Designing a minibinder for a cupin domain

The target, a cupin type-1 domain-containing protein: MAMESITDKDKDIPYGIVDLPQVSTPVRHVEKYWGNMTSIFEDGNFTVKRIFMKAGSQSSLEYHVKKREMYFIESGSLKVGVRIGRGTNKSVFLQKGDIFHIDPGLMHMRIAPEDVVIIEVSSRDDDGDSHIVEDGKKYKHIEVDD

The starting binder, a 64-residue minibinder: DKAEEKAKKFAQAFSDFDKESLKRLLVVMRAFLERLEKEELDPDEENFKESLRYMIKYAEEALQ

Predicted complex (target, then binder):
């Protein structure tokens, strides 16, 4: 029975994701410099993640060749930095309850002005499909008008 | 079908634990399905859509 408590150490998860009884394959929990990610469901084609980001943090700017994903803002707010066209930086602001769809190929990053909890629903999650364009530890996303 | 069986077990367990969070997840899944229905999909994406349908089905059942 013990394996369902995979992430008991992460008491900051408000909905007890780490307490889910053995519903599926073991939950994967990853600590990141900006916060953490917990995969709460996966079946090889379909993944659900809970993402927590600390206030003032940001992720890397990246894109996926195959993965489709959608964010839902469960608490807090999120700035999604995107790069489009011939390298034009834009941003989309999301508040609690907002949904944002990320198509394959869209360069995107997460920027957390405040603590934020995001539910990500996506197709197959494959590390080899994540292509980093800008290192989130250094990069500043500066929007360009017109 | 393993994907269907996994979805059914997950939705029921999650509903027993936290119905409100499952309701929120269902909103996202329905929005995703609606978008996918409008697009031409490759076989991997069709598999994703089918898994999504399973989860929606069983989440709806668990929340009744």
């Amino acid at each position: 029975m013990a394996m369902e408590s995979i992430t008991d150490k992460d008491k900051d998860i408000p909905y007890g994701i780490v307490d889910l009884p053995q519903v599926s394959t073991p939950v994967r929990h990853v600590e990141k410099y900006w916060g953490n990610m917990t995969s709460i469901f996966e079946d090889g084609n379909f993944t659900v993640k809970r993402i927590f980001m600390k206030a003032g943090s940001q992720s890397s700017l990246e894109y996926h060749v195959k993965k489709r994903e959608m964010y839902f803002i469960e608490s807090g707010s999120l700035k999604v930095g995107v790069r489009i066209g011939r390298g034009t930086n834009k941003s989309v602001f999301l508040q609690k309850g907002d949904i944002f769809h990320i198509d394959p190929g869209l360069m995107h990053m997460r920027i957390a002005p405040e603590d934020v909890v995001i539910i990500e629903v996506s197709s197959r999650d494959d590390d080899g499909d994540s292509h980093i364009v800008e290192d989130g530890k250094k990069y500043k996303h500066i929007e360009v008008d017109d | 079908d393993k994907a269907e069986e996994k979805a059914k077990k997950f939705a029921q367990a999650f509903s027993d634990f936290d119905k409100e969070s499952l309701k929120r997840l269902l909103v996202v899944m329905r929005a995703f399905l609606e978008r996918l229905e409008k697009e031409e999909l490759d076989p991997d994406e069709e598999n994703f859509k089918e898994s999504l349908r399973y989860m929606i089905k069983y989440a709806e059942e668990a929340l009744q």

The site is a face of target strands bearing Ile40, Phe41, Val48, Met70, Phe72 and Val121, with Phe46 on a neighbouring loop. Charged target residues include Asp43, Arg68, Glu74 and Asp103. All three binder helices touch the target. Every structure and binding outcome here is a prediction, with no experiment behind it. Each design is compared with the incumbent, the best so far, initially the starting binder.

1. What follows from the binder substitutions Lys9 to Arg, Val28 to Leu and Glu45 to Asp? Result: computed binding goes down sharply. Leu28, in helix 2, adds target Ile99 to valine's contacts, and Asp45 keeps the salt bridge to target Arg68. The pose shifts and binder Phe17 leaves target Leu20, but the contacts do not clearly explain the drop.

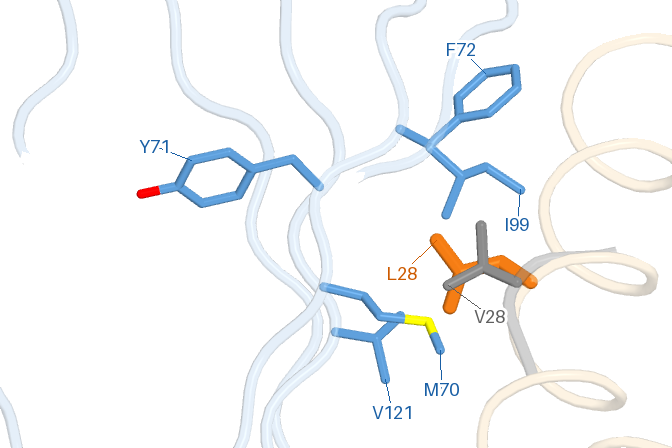
Val28 to Leu near target Met70, Phe72 and Ile99, with the old binder laid onto the new pose (old side chain gray, new orange, target residues blue). Each close-up shows one of several predicted models, with close polar atoms joined by dashes; the description keeps to bonds found in a majority of the models.

2. What about Ala13 to Leu, Val28 to Leu and Asp44 to Glu? Result: computed binding goes down steeply. No reliable pose emerges. All three side chains grow at existing contacts, including Ala13's with target Pro21, so crowding is possible.

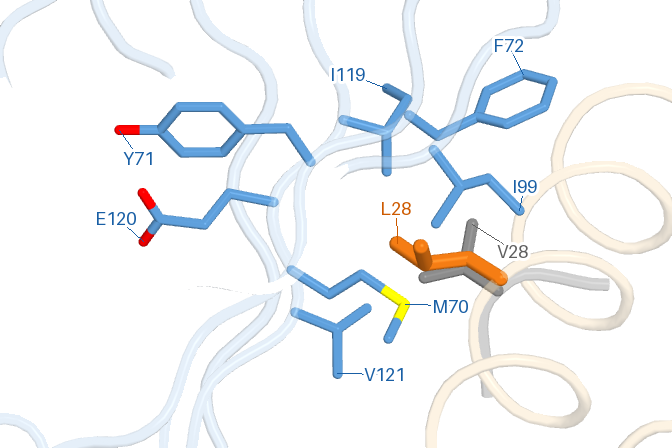
Val28 to Leu, with target Met70, Phe72 and Val121.

3. How do Ala13 to Leu, Ser21 to Phe and Val28 to Leu fare? Result: computed binding is about level, and the incumbent stays. Ser21 only grazes the target, whereas Phe21 rests on target Ile40 and Ile119, and Leu28 also reaches Ile119. Helix 1 loses contacts with target Val23, Phe41 and Asp43, perhaps cancelling the added hydrophobic packing.

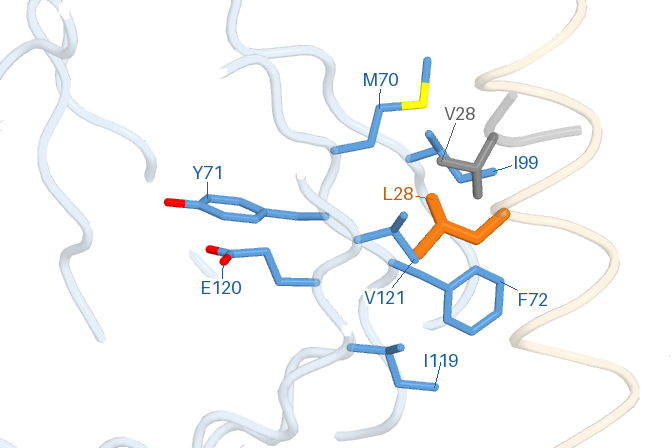
Val28 to Leu among target Phe72, Ile119 and Val121.

4. What happens with Lys6 to Ile and Val28 to Leu? Result: computed binding goes down. Ile6 touches target Phe41 and Asp43 as lysine does, but has no positive charge to complement the aspartate. Leu28 gains contacts, yet the pose shifts and binder Ser51 loses its hydrogen bond to Asp43. Poorer polar pairing there may be the cost.

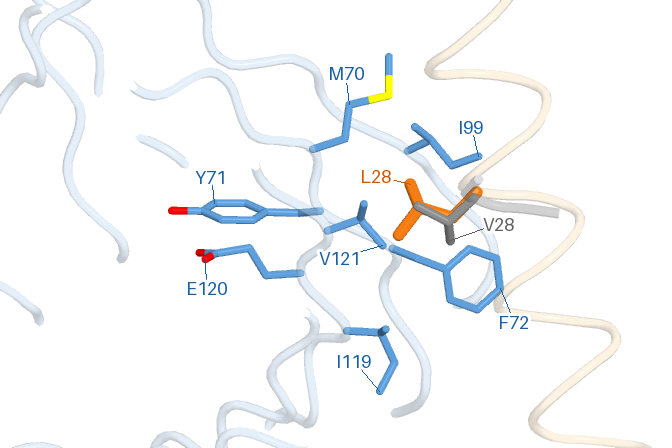
Val28 to Leu beside target Met70, Ile99 and Ile119.

5. And Glu34 to Lys with Ser51 to Thr? Result: a large step down in computed binding. Position 34 makes no lasting target contact either way. Thr51, in helix 3, stays against target Phe46 but lacks serine's hydrogen bond to target Asp43. The binder shifts, taking Phe10 off target Val23 and Ile40, which may contribute.

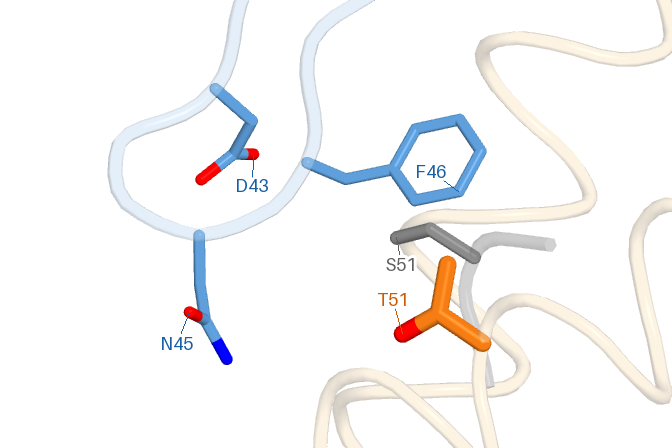
Ser51 to Thr near target Asp43 and Phe46.

6. What do Asp18 to Gln, Val28 to Ile and Asp44 to Ser do? Result: computed binding goes far down. The binder cannot be placed with confidence. Serine cannot form Asp44's salt bridge to target Lys66, and isoleucine adds bulk against target Met70 and Phe72, but neither effect is tested alone.

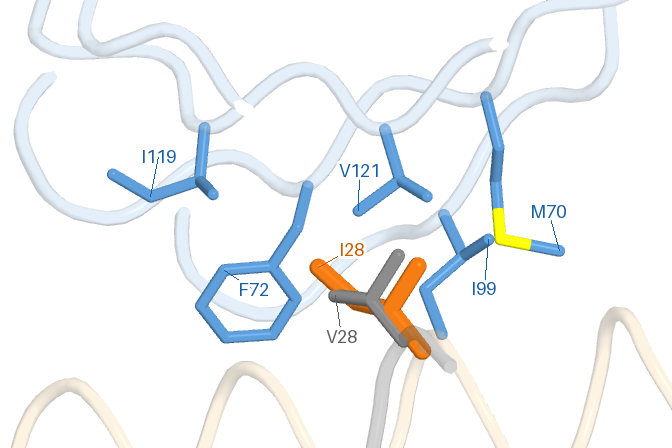
Val28 to Ile, with target Met70, Phe72 and Val121.

7. How does Ala13 to Leu combine with Ser51 to Thr? Result: computed binding goes down heavily. The pose is uncertain. Leucine might crowd target Pro21, and threonine might disturb the hydrogen bond to target Asp43, as in design 5.

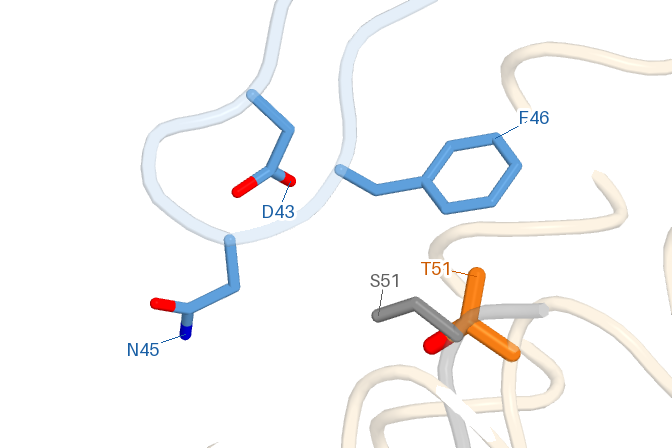
Ser51 to Thr, with target Asp43, Asn45 and Phe46.

8. What comes of Arg24 to Glu, Asp44 to Glu and Phe48 to Ala? Result: computed binding goes down by a wide margin. Glu24 gives up arginine's salt bridge to target Glu74, and Ala48 loses the ring's contacts with target Phe46 and Ser122. In the shifted pose, Glu44 pairs with target Arg124 as well as Lys66, apparently too little compensation.

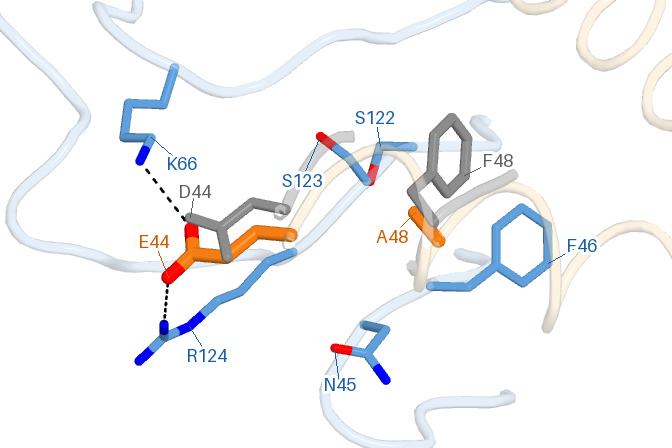
Phe48 to Ala and Asp44 to Glu near target Phe46, Lys66 and Arg124.

9. What is the effect of Ser21 to Phe and Arg24 to Gly? Result: computed binding goes up, and this design becomes the incumbent. Phe21, in helix 2, lies against target Ile40, Arg50 and Ile119, covering surface that serine cannot reach. Gly24 gives up the salt bridge to target Glu74 and hardly touches anything. The pose shifts, bringing binder Phe17 onto target Ile40 and binder Val27 onto target Phe72 and Ile99. Removing arginine may let the helix settle around the new ring, though the credit cannot be divided.

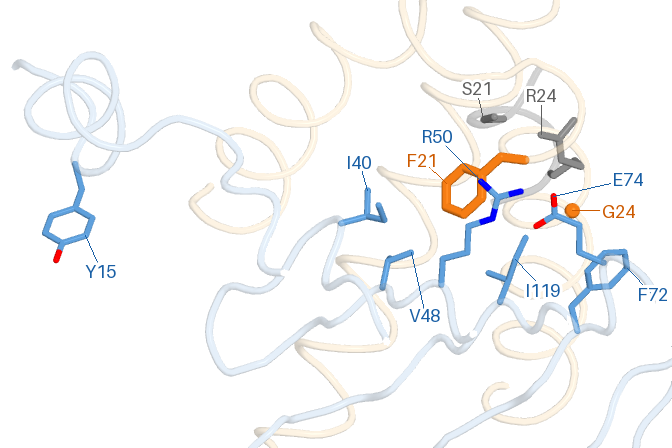
Ser21 to Phe and Arg24 to Gly among target Ile40, Arg50, Phe72 and Ile119.

10. On this incumbent, what about Phe21 to Gly and Arg35 to Tyr? Result: computed binding goes down markedly. Gly21 abandons the ring's packing. Tyr35 still touches target Met70 and His101, but arginine's hydrogen bond to His101 disappears, and its salt bridge to target Asp103 becomes a hydrogen bond. Either substitution could be costly.

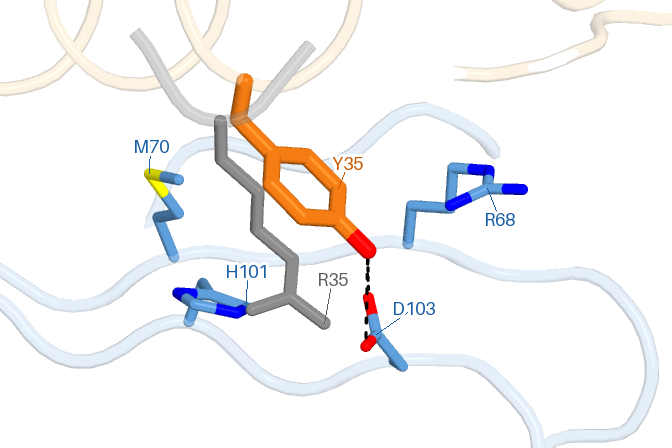
Arg35 to Tyr beside target Met70, His101 and Asp103.

11. Where do Lys9 to Arg, Glu45 to Asp and Asn47 to Ile lead? Result: computed binding holds roughly steady, so none is carried forward. Arg9 loses lysine's contact with target Ile17, while Ile47 gains one with target Tyr15. Asp45 preserves the salt bridge to target Arg68, suggesting that either acid can serve.

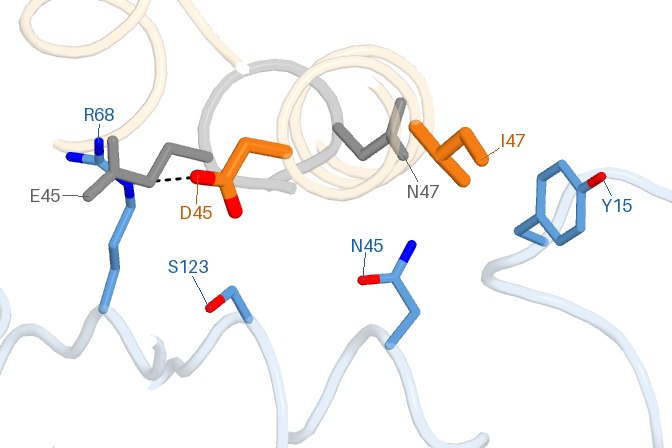
Glu45 to Asp and Asn47 to Ile near target Arg68 and Tyr15.

12. What if Lys2 goes to Asn, Phe21 to Tyr and Phe48 to Tyr? Result: down goes computed binding, and by a lot. No dependable pose is found. Lys2 has no regular target contact, so suspicion falls on the rings, whose added hydroxyls may lack room or hydrogen-bond partners.

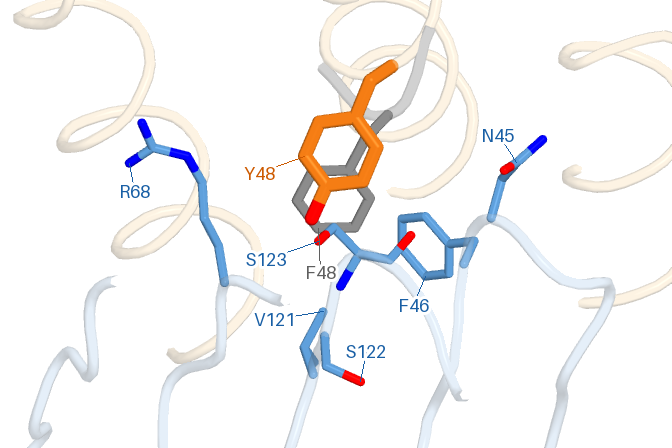
Phe48 to Tyr near target Phe46, Val121 and Ser122, with the variant laid onto the earlier design's pose.

13. How about Phe21 to Ala, Val28 to Leu and Leu52 to Phe? Result: computed binding goes down severely. The placement is too doubtful to give contacts. Alanine is probably too short to span target Ile40 and Ile119, and Phe52 may crowd target Phe46.

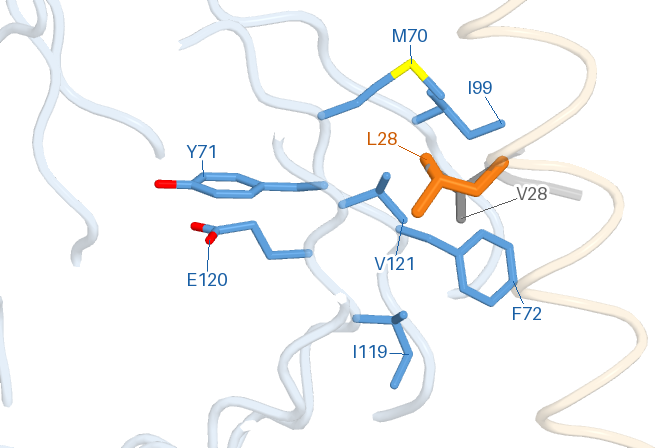
Val28 to Leu, with target Met70, Phe72 and Ile119.

14. What do Phe21 to Ser, Gly24 to Lys and Val28 to Ile bring? Result: computed binding goes a long way down. Ser21 holds no target contact. Lys24 touches target Phe72 without pairing with Glu74, and binder Val27 comes off Phe72 and Ile99. Ile28 adds target Ile119, but much of the packing gained in design 9 is undone, a likely cause.

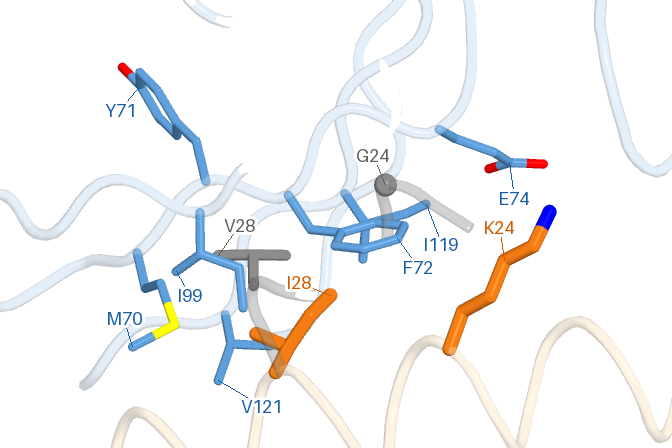
Val28 to Ile and Gly24 to Lys near target Phe72, Glu74 and Ile119.

15. And Gly24 to Leu with Leu41 to Asp? Result: computed binding goes down greatly. The pose is unresolved. Glycine sits just within reach of target Phe72 and Ile119, so leucine may not fit. Loop residue Leu41 only brushes target Arg68, but replacing it could disturb the binder itself.

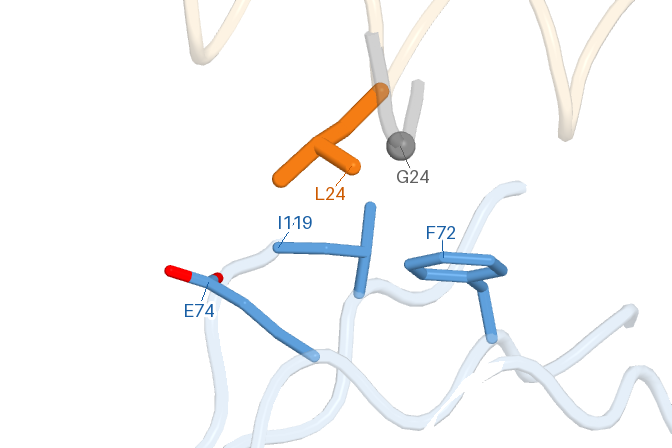
Gly24 to Leu, with target Phe72, Glu74 and Ile119.

16. What follows from Val28 to Leu, Asp44 to Glu and Ser51 to Thr? Result: computed binding goes up, making this the incumbent. Leu28 keeps valine's contacts and extends to target Tyr71, Ile119 and Glu120. Glu44 retains the salt bridge to target Arg124, and adds packing and a backbone hydrogen bond with target Asn45. Thr51 stays on target Phe46; this time serine has no bond to Asp43 to lose. Each substitution also appears in designs that fall, so their value seems to depend on context, perhaps the pose that comes with Phe21 and Gly24.

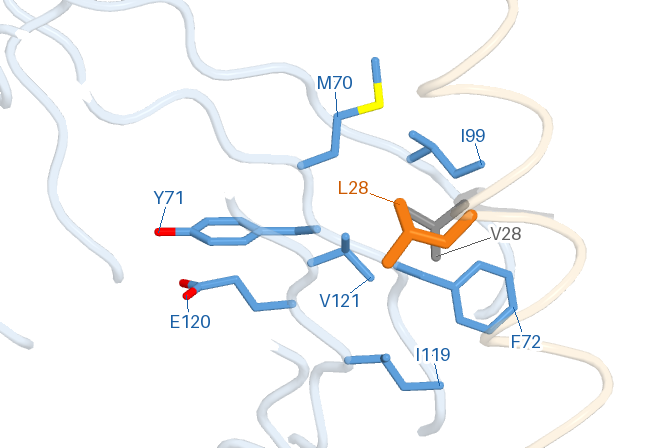
Val28 to Leu among target Tyr71, Phe72, Ile119 and Glu120.

17. What happens with Asp1 to Ser and Glu39 to Lys? Result: computed binding goes down substantially. Position 1 stays clear of the target. Lys39 turns a like-charge encounter with target Asp103 into a salt bridge, but brings positive charge near target Arg68, which binder Leu36 no longer touches. That disturbance may outweigh the new pairing.

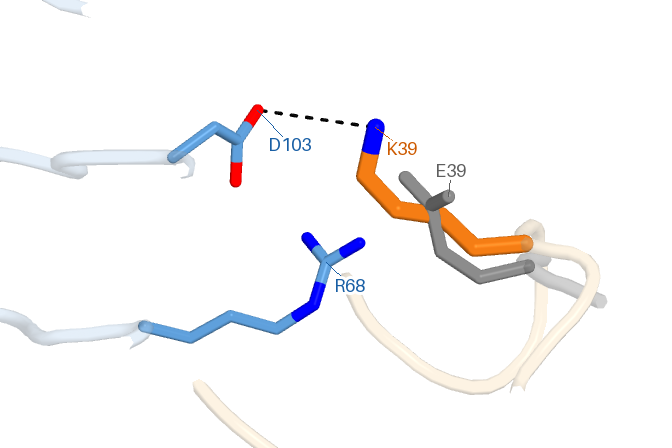
Glu39 to Lys near target Arg68 and Asp103.

Design 16 is the best overall, with computed binding far above the start and a confidently predicted interface. It carries Ser21 to Phe, Arg24 to Gly, Val28 to Leu, Asp44 to Glu and Ser51 to Thr.

Its sequence: DKAEEKAKKFAQAFSDFDKEFLKGLLVLMRAFLERLEKEELDPEEENFKETLRYMIKYAEEALQ

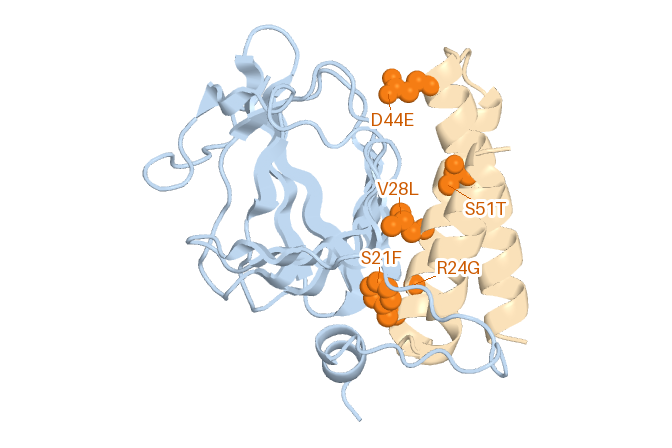
The final complex, with the target pale blue, the binder pale orange and the side chains that differ from the start as orange spheres.

What does this target want? The predictions favor a hydrophobic centre on binder helix 2: Phe21 against target Ile119 and Arg50, Gly24 leaving room, and Leu28 and Phe32 over target Met70 and Val121. On either side, binder Phe10 and Phe17 cover target Ile40, while binder Phe48, Thr51, Leu52 and Met55 gather around target Phe46. At the rim they favor binder Arg35 for target His101 and Asp103, and acids at binder positions 44 and 45 for target Arg124 and Arg68.

The predictions argue against shrinking the rings at binder positions 21 and 48 or making them tyrosines, restoring bulk at 24, or putting a positive charge at 39. Each of these warnings rests on designs with several substitutions, so the individual causes remain inferences.